# Tuning a minibinder against a bacterial glycosyl transferase domain

The binder covers a largely helical surface of a bacterial glycosyl transferase family 1 domain-containing protein, where aromatic and aliphatic side chains lie among charged ones.

Target: MIFFGFVNWFKGADFFVDAYSNIEKILGKKVRFIIAGGKSPTMQDKLFYHKYFASVLEKIYASKNVSITGYVPQEKIGTYFSAADLVVLPYRNFMTASGVFSLVFSYKKPFIVSSEIGEIFDETDFKKAFESAGLKKENVIFSLNKKSCLTVTENVLKDGLKPKMKNVAQIIRRERNYKNTALLYEKLIFNEAIVLNKIPAVGYTKAYEQ

Starting design, a 63-residue, three-helix minibinder: SLYAAFTEVMKRRGLQDFELSHDYVGERLDAKGVSPKKKSEILSLLRKTKDDFYNENRDYLQA

Structure prediction before any mutation:
């Protein structure tokens, strides 16, 4: 299982450790849990972040089966995603632009997300992809508590859901492909109207710059 | 402005496969008869917008 990205409170790194810290087997199989990432480069100078990061490290070192890699260079990202059986996104805040989601779809990996970001599946392209694959969004959404997270983890790791999630990833990759994005840029170049959903919460990066 | 409009698309769609999208925009501009000079200016603006957006949003974009 993998949490990918910088160790941030809004990405739920502490939740990931708490949920999985004492889990040695799932479905009778030995499991390992990896935080593929390290300190946030945009927050590392802030005292509250240093305290948060230290607390997450303490939890990791006390755990039986959770490890952390530190910063993952771009040439090694594929190694971690290819090895992952499941990608866990226990985010506390709703986000529409997620590089981790893009990687999940690129590598066609099984995934579970917190209810806080599960609203992304109400987007028209996601709704159609889930319907076409025969997957319900409730199959991949967990509440930010240990019991819900472990239940959804176990259910997704069963056969039958993994092929459906691979199909969703293929559909979303095609619908959000580079040609469709290029057409949006082209329409703007020729001063044509485009339709986008509102862009919530992306300003968190700018808030860190204050 | 076009810079601001490009930024809004990047906020929504991210930067996955940017180089392919960038090159495809070039093909579309050629197909519409845009001069090489104007095409180069537009593509340079798109790339500058991408670089600025990436640098401002690294924690979210993890590529």
């Amino acid at each position: 299982m993998i949490f990918f990205g910088f160790v941030n409170w809004f990405k739920g790194a502490d939740f990931f450790v708490d949920a999985y810290s004492n889990i040695e087997k799932i479905l009778g199989k030995k499991v390992r849990f990896i935080i593929a990432g390290g300190k946030s480069p945009t927050m590392q100078d802030k005292l509250f972040y240093h305290k948060y990061f230290a607390s997450v490290l303490e939890k990791i070192y006390a755990s039986k089966n959770v490890s952390i890699t530190g910063y993952v260079p771009q040439e090694k990202i594929g190694t971690y995603f290819s090895a992952a059986d499941l990608v866990v996104l226990p985010y506390r805040n709703f986000m529409t632009a997620s590089g981790v989601f893009s990687l999940v779809f690129s590598y066609k990996k099984p995934f579970i997300v917190s209810s806080e970001i599960g609203e992304i599946f109400d987007e028209t392209d996601f709704k159609k992809a889930f319907e076409s694959a025969g997957l319900k969004k409730e199959n991949v959404i967990f509440s930010l508590n240990k019991k819900s997270c472990l239940t959804v983890t176990e259910n997704v790791l069963k056969d039958g859901l993994k092929p459906k999630m691979k199909n969703v990833a293929q559909i979303i990759r095609r619908e959000r492909n580079y040609k469709n994005t290029a057409l949006l840029y082209e329409k703007l170049i020729f001063n044509e109207a485009i339709v986008l959903n509102k862009i919530p919460a992306v300003g968190y990066t700018k808030a860190y710059e204050q | 402005s076009l810079y601001a409009a490009f930024t809004e698309v990047m906020k929504r769609r991210g930067l996955q496969d940017f180089e392919l999208s960038h090159d495809y925009v070039g093909e579309r501009l050629d197909a519409k008869g845009v001069s090489p000079k104007k095409k180069s200016e537009i593509l340079s603006l798109l790339r500058k917008t991408k670089d600025d957006f990436y640098n401002e949003n690294r924690d979210y974009l993890q590529a």

All structures and outcomes here come from comparing computed predictions, not from measurements. Each trial applies its swaps to the current lead, the best design so far. Residues are the binder's unless identified as the target's.

## Trial 1: L2R/L46R

Would L2R/L46R make predicted binding worse or better?

Result: Far worse. Leu2 lies against target Leu188 and Ile189, and Leu46 against target Tyr185. The variant cannot be placed reliably, probably because charge suits this hydrophobic patch poorly. The starting design stays.

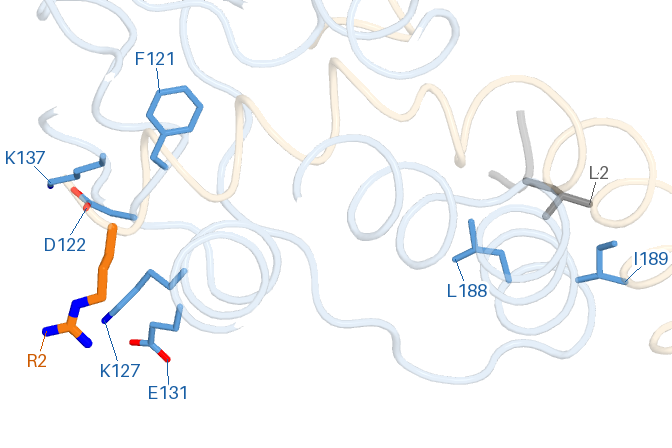
L2R overlaid on the earlier pose near target Leu188 and Ile189, with the old side chain gray, the new orange and target residues blue. Throughout, dashed lines are the polar contacts of just the one model drawn; the text goes by what most predictions agree on, which may be fewer bonds.

## Trial 2: L2Y/V25I/E56I/A63G

What is the computed verdict on L2Y/V25I/E56I/A63G?

Result: Very detrimental. Glu56 and Ala63 only graze the target, but Leu2 and Val25 sit on its hydrophobic patch. Larger replacements may crowd it, though no dependable structure emerges to show this. Nothing is kept.

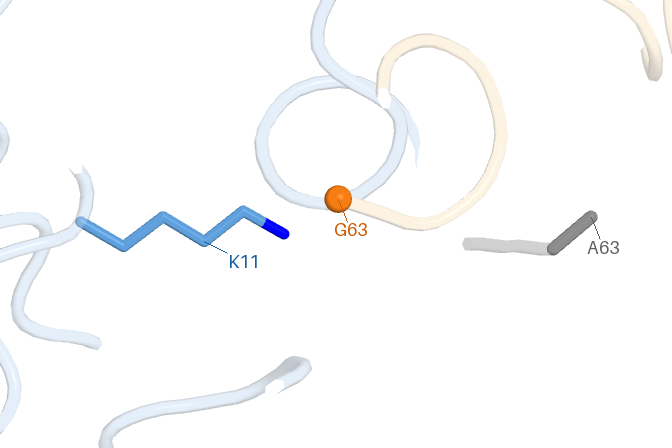
A63G overlaid on the earlier pose near target Lys11.

## Trial 3: M10I/R12M/L20Q/E56F

Does M10I/R12M/L20Q/E56F damage predicted binding?

Result: It doesn't; it is about stable. Ile10 and Gln20 retain their tyrosine partners. Met12 gives up arginine's salt bridge to target Glu123 but adds a backbone hydrogen bond to target Arg176. Phe56 reaches target Lys206, while Tyr60 loses contacts. Gains may offset losses, and the lead stands.

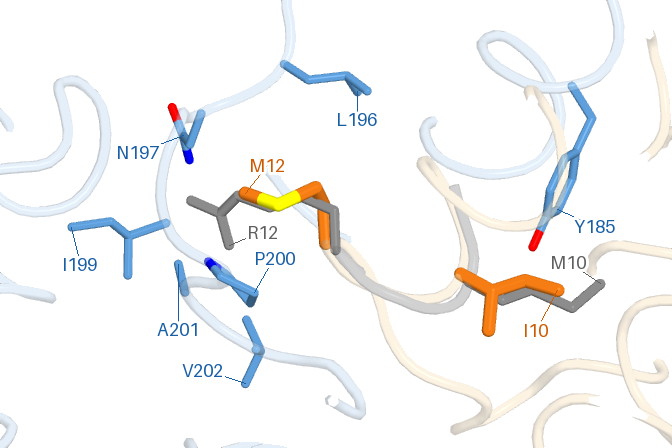
R12M/M10I with target Tyr185, Leu196 and Ile199.

## Trial 4: R12I/Y24E/R28T/E56Y

Is R12I/Y24E/R28T/E56Y harmful or helpful to the modelled complex?

Result: Very harmful. The swaps remove the arginines paired with target Glu123 and Glu186, plus the ring covering target Tyr178, Lys179 and Ala182. Any of these losses could explain why the variant finds no convincing position. It is dropped.

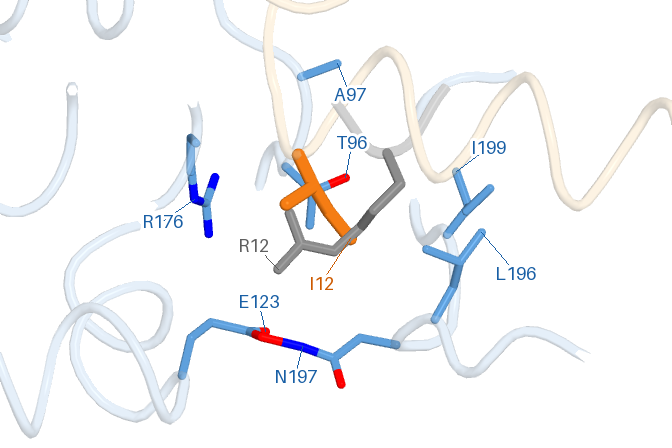
R12I overlaid on the earlier pose near target Glu123 and Arg176.

## Trial 5: A5M/V9Y/Y24Q/D59L

Is A5M/V9Y/Y24Q/D59L expected to hold the target more firmly than the current lead?

Result: No, far less firmly. Ala5 and Val9 fit against target Leu188 and Leu184 respectively, while Asp59 hydrogen-bonds to target Ser40 and Thr42. Crowding or lost bonds may be responsible, but the new placement is uncertain. The lead remains.

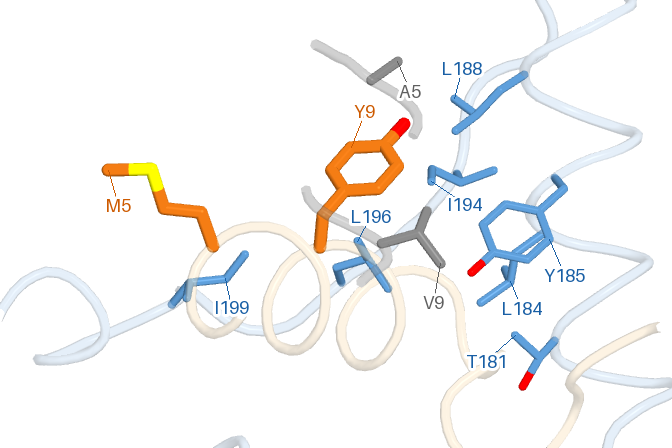
V9Y/A5M overlaid on the earlier pose near target Leu184, Tyr185 and Leu188.

## Trial 6: R12K/S21D/Y24E/Y60M

Does R12K/S21D/Y24E/Y60M weaken or strengthen the predicted association?

Result: It weakens it greatly. Two acids replace residues facing target Tyr178 and Ala182, and position 60 loses the ring that meets target Phe10 and Met95. Either change could hurt; without a trustworthy structure, the cause stays open. Nothing carries forward.

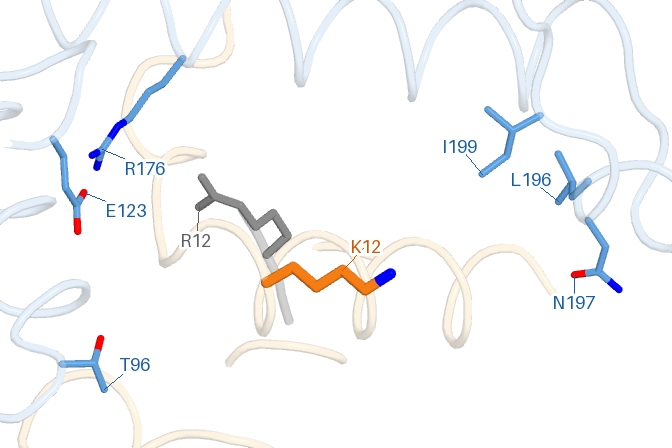
R12K with target Glu123 and Arg176.

## Trial 7: F6Y/K11R/Y24F/A63S

Would F6Y/K11R/Y24F/A63S make modelled binding worse or better?

Result: Far worse. Although conservative, the swaps leave the binder without a clear placement and are discarded. Phe6 nestles against target Tyr185, Leu188 and Ile189, where burying an added hydroxyl may be costly.

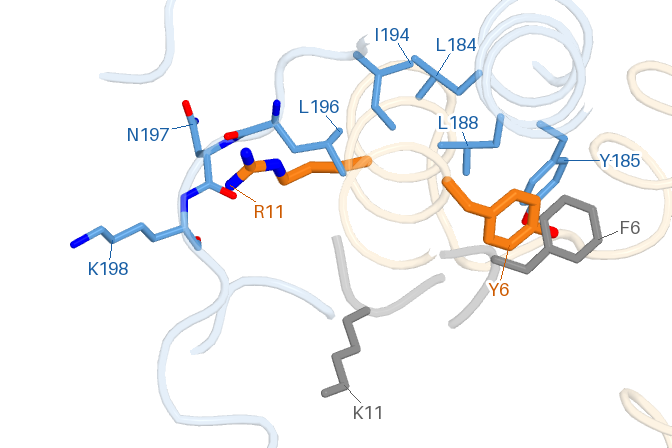
F6Y/K11R overlaid on the earlier pose near target Tyr185, Leu188 and Asn197.

## Trial 8: S21I/Q62E

What is the predicted verdict on S21I/Q62E?

Result: Beneficial. Ser21 hydrogen-bonds to the backbone of target Tyr178. Ile21 instead rests against target Tyr178, Thr181, Ala182 and Tyr185, while Glu62 still touches target Phe6. Broader nonpolar contact plausibly helps, though neither swap is tested alone. This becomes the current lead.

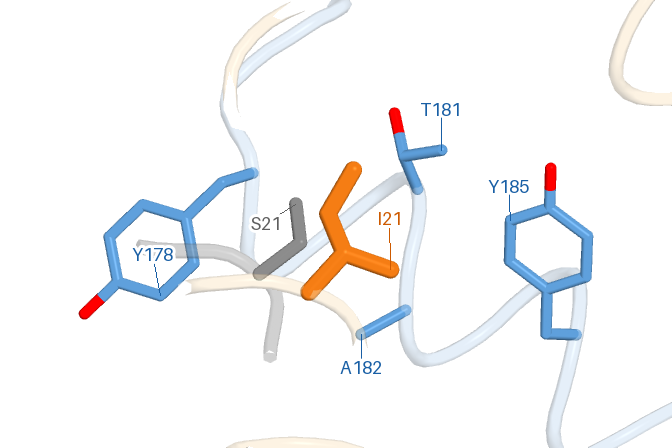
S21I with target Tyr178, Thr181, Ala182 and Tyr185.

## Trial 9: Y24R/A63L

Does Y24R/A63L damage computed binding?

Result: It doesn't; it holds roughly steady. Ala63 meets only target Phe4, whereas Leu63 also reaches target Ile77, Gly99, Val100 and Leu103. Arg24 loses touch with target Lys179, possibly offsetting that gain. The lead is unchanged.

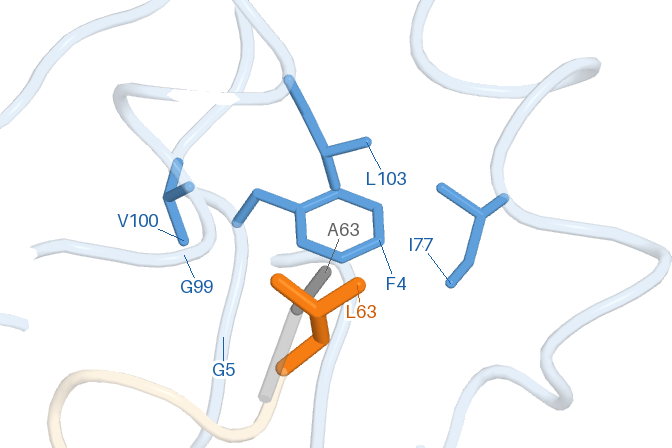
A63L with target Phe4, Ile77, Val100 and Leu103.

## Trial 10: R13N/Y24I

Is R13N/Y24I harmful or helpful to the predicted complex?

Result: Very harmful. Arg13 stretches along target Arg176, Thr181 and Leu184, and Tyr24 covers target Tyr178. The shorter replacements may not span these surfaces, though the variant's position is unresolved. It is set aside.

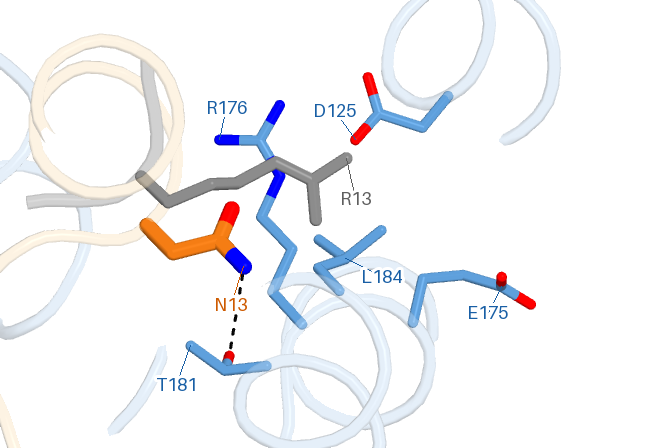
R13N with target Arg176, Thr181 and Leu184.

## Trial 11: Y3K/A5K/E56K/A63L

Is Y3K/A5K/E56K/A63L predicted to grip the target more firmly than the current lead?

Result: Yes, more firmly. Lys5 keeps alanine's contact with target Leu188 and adds a salt bridge to target Glu192, fitting lysine's nonpolar stem and charged tip. Leu63 again fills the pocket by target Phe4, while Lys3 and Lys56 make no lasting contact. The swaps share the credit and enter the lead together.

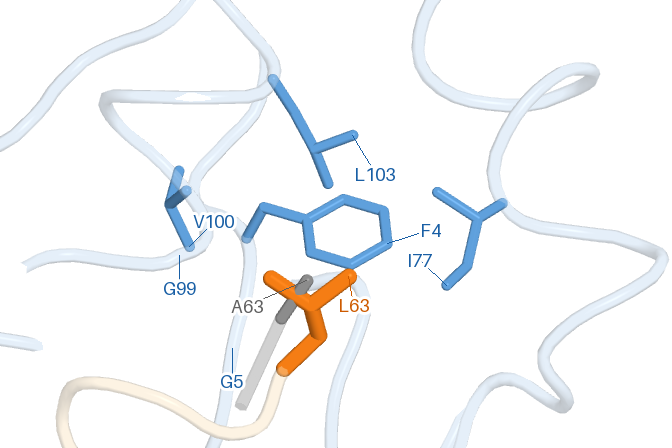
A63L with target Phe4, Ile77, Val100 and Leu103.

## Trial 12: Y24R/K38T/N57Y/L63Y

What is the modelled verdict on Y24R/K38T/N57Y/L63Y?

Result: Roughly neutral. Tyr57 and Tyr63 keep their predecessors' partners, suggesting room for rings, and position 38 is peripheral. Arg24 retains only target Ala182, and Lys32 loses its salt bridge, without evident net cost. The lead stays.

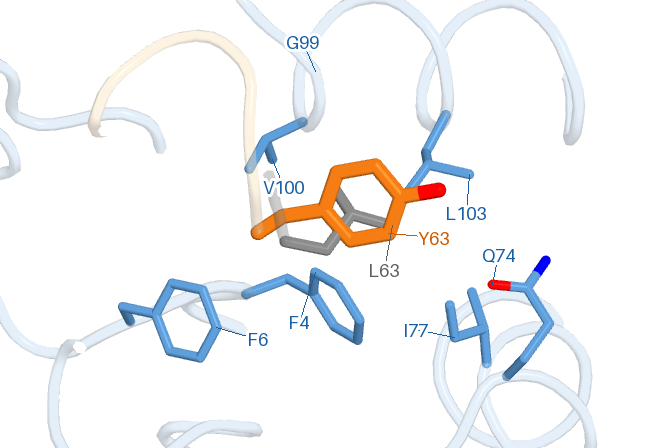
L63Y with target Phe4, Ile77 and Leu103.

## Trial 13: R13D/I42F

Does R13D/I42F damage predicted binding?

Result: It does, severely. Asp13 turns a like-charge encounter with target Arg176 into a salt bridge, but lets go of target Leu184, and Arg12 loses its bridge to target Glu123. Phe42 still meets target Ile189. A disturbed charge network or extra bulk may outweigh the new pair. Both swaps are dropped.

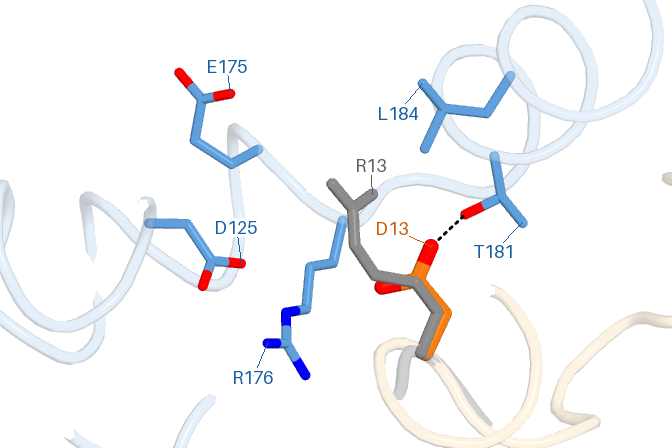
R13D with target Asp125, Arg176 and Thr181.

## Trial 14: F6W/L61D

Is F6W/L61D harmful or helpful to the computed complex?

Result: Very harmful. Trp6 keeps phenylalanine's partners and hydrogen-bonds to the backbone of target Tyr185, but Asp61 loses leucine's contact with target Ala97. The binder shifts, perhaps from added bulk or charge, and the Lys5 salt bridge breaks. Neither swap survives.

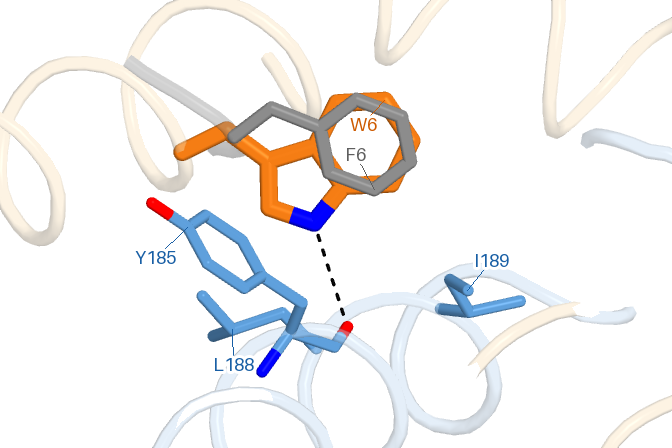
F6W with target Tyr185, Leu188 and Ile189.

## Trial 15: L2M/K11E/R28K/I42K

Is L2M/K11E/R28K/I42K expected to bind more firmly than the current lead?

Result: No, less firmly. Lys28 lacks arginine's salt bridge to target Glu186, Glu11 loses backbone bonds to target Thr96 and Ala97, and Lys42 brings charge beside target Ile189. Target Glu192 also loses position 2 and its bridge to Lys5. Each change may contribute, and the lead stands.

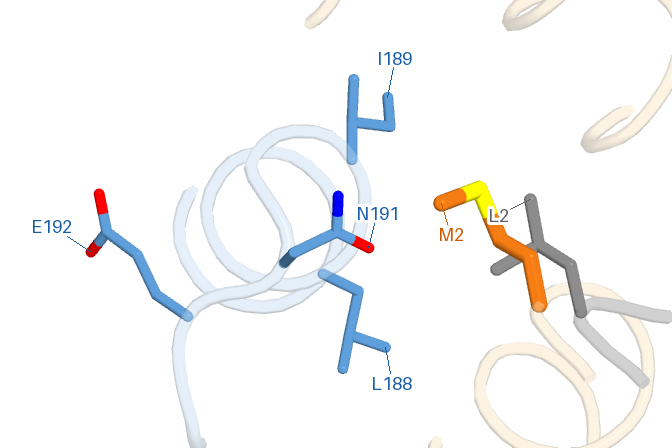
L2M with target Leu188, Ile189 and Glu192.

## Trial 16: L20F/N57F/Y60I/L63G

Does L20F/N57F/Y60I/L63G weaken or strengthen the modelled association?

Result: It weakens it greatly. Phe20 still meets target Tyr178, but Phe57 leaves target Met95, Ile60 loses target Phe10 and Tyr91, and Gly63 vacates the hydrophobic pocket. The binder shifts, probably because its tail is less well anchored. The variant is discarded.

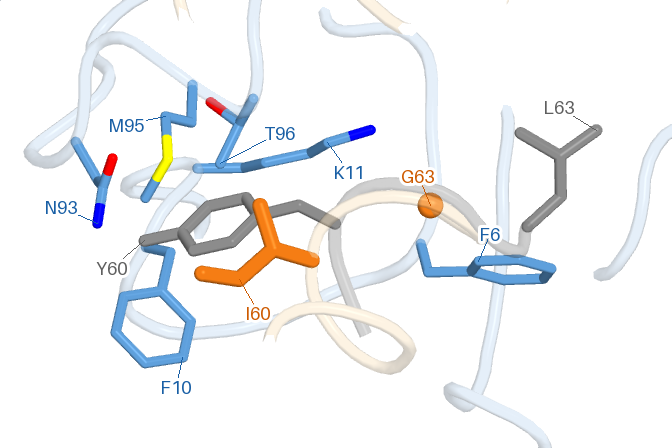
Y60I/L63G near target Phe10, Lys11 and Met95, with the old binder overlaid on the new pose.

## Trial 17: I21V/L63Y

Would I21V/L63Y make predicted binding worse or better?

Result: Neither, appreciably. Val21 keeps all of isoleucine's partners, and Tyr63 keeps leucine's except target Val100. Both sites seem to tolerate some variation in size. The lead is retained.

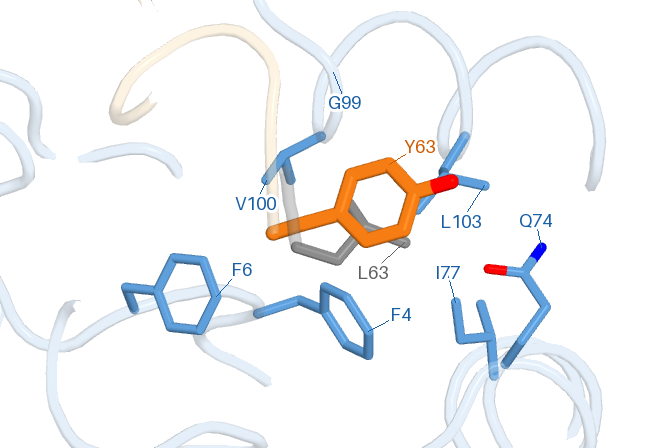
L63Y with target Phe4, Ile77 and Leu103.

## Trial 18: D17E/E19D/Y24R/R58K

What is the computed verdict on D17E/E19D/Y24R/R58K?

Result: Beneficial. Glu17 and Arg24 still touch target Tyr178, Lys58 still meets target Thr42, and Asp19 has no regular partner. These contacts do not explain the gain, especially as Arg24 sits near the like charge of target Lys179. Elsewhere, Gln16 gains a possibly helpful hydrogen bond to target Ser98, while Lys11 and Arg12 lose backbone bonds. All four swaps are kept.

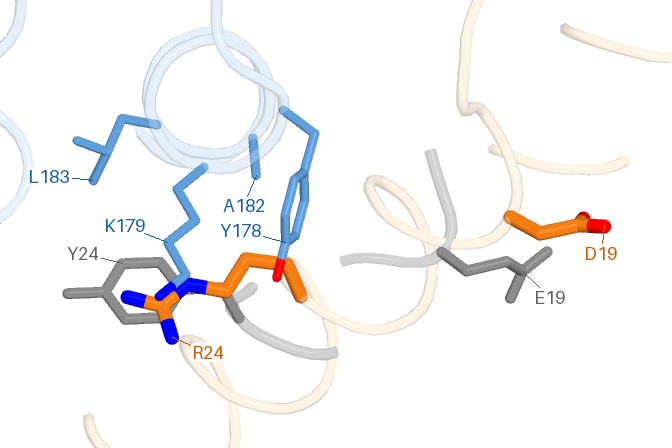
Y24R/E19D with target Tyr178, Lys179 and Ala182.

## What this target wants

The best design carries Y3K/A5K/D17E/E19D/S21I/Y24R/E56K/R58K/Q62E/A63L. Its interface is confidently modelled, and it is predicted to bind far better than the start.

Best design: SLKAKFTEVMKRRGLQEFDLIHDRVGERLDAKGVSPKKKSEILSLLRKTKDDFYNKNKDYLEL

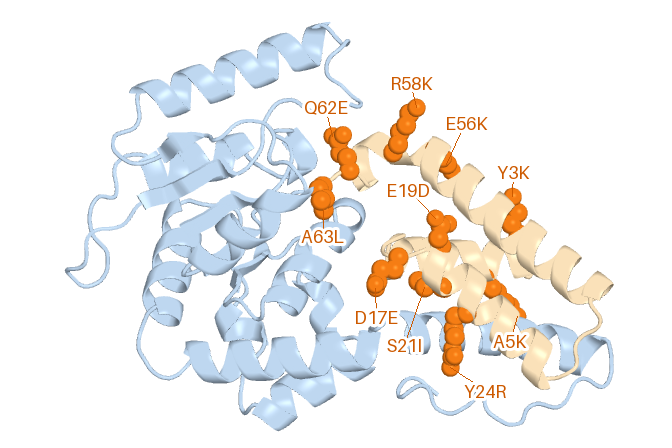
The whole complex, with the target pale blue, the binder pale orange and side chains changed from the start as orange spheres.

The predictions favor a hydrophobic center: Leu2, Phe6, Leu29, Ile42 and Leu46 against the target's Tyr185 to Phe190 stretch, with isoleucine or valine at 21. Near the tail, they favor Tyr60 beside target Phe10 and Met95, and leucine or tyrosine at 63 beside target Leu103.

Around these patches, they favor long, positive side chains facing target acids: Lys5 with target Glu192, Arg12 with target Glu119 and Glu123, Arg13 with target Asp125, and Arg28 and Lys32 with target Glu186. Position 24 accepts tyrosine or arginine.

They disfavor charge in the hydrophobic center, larger rings at 6, shorter side chains at 13, and trimming 60 and 63 together. Because every trial combines swaps, each of these preferences remains an inference.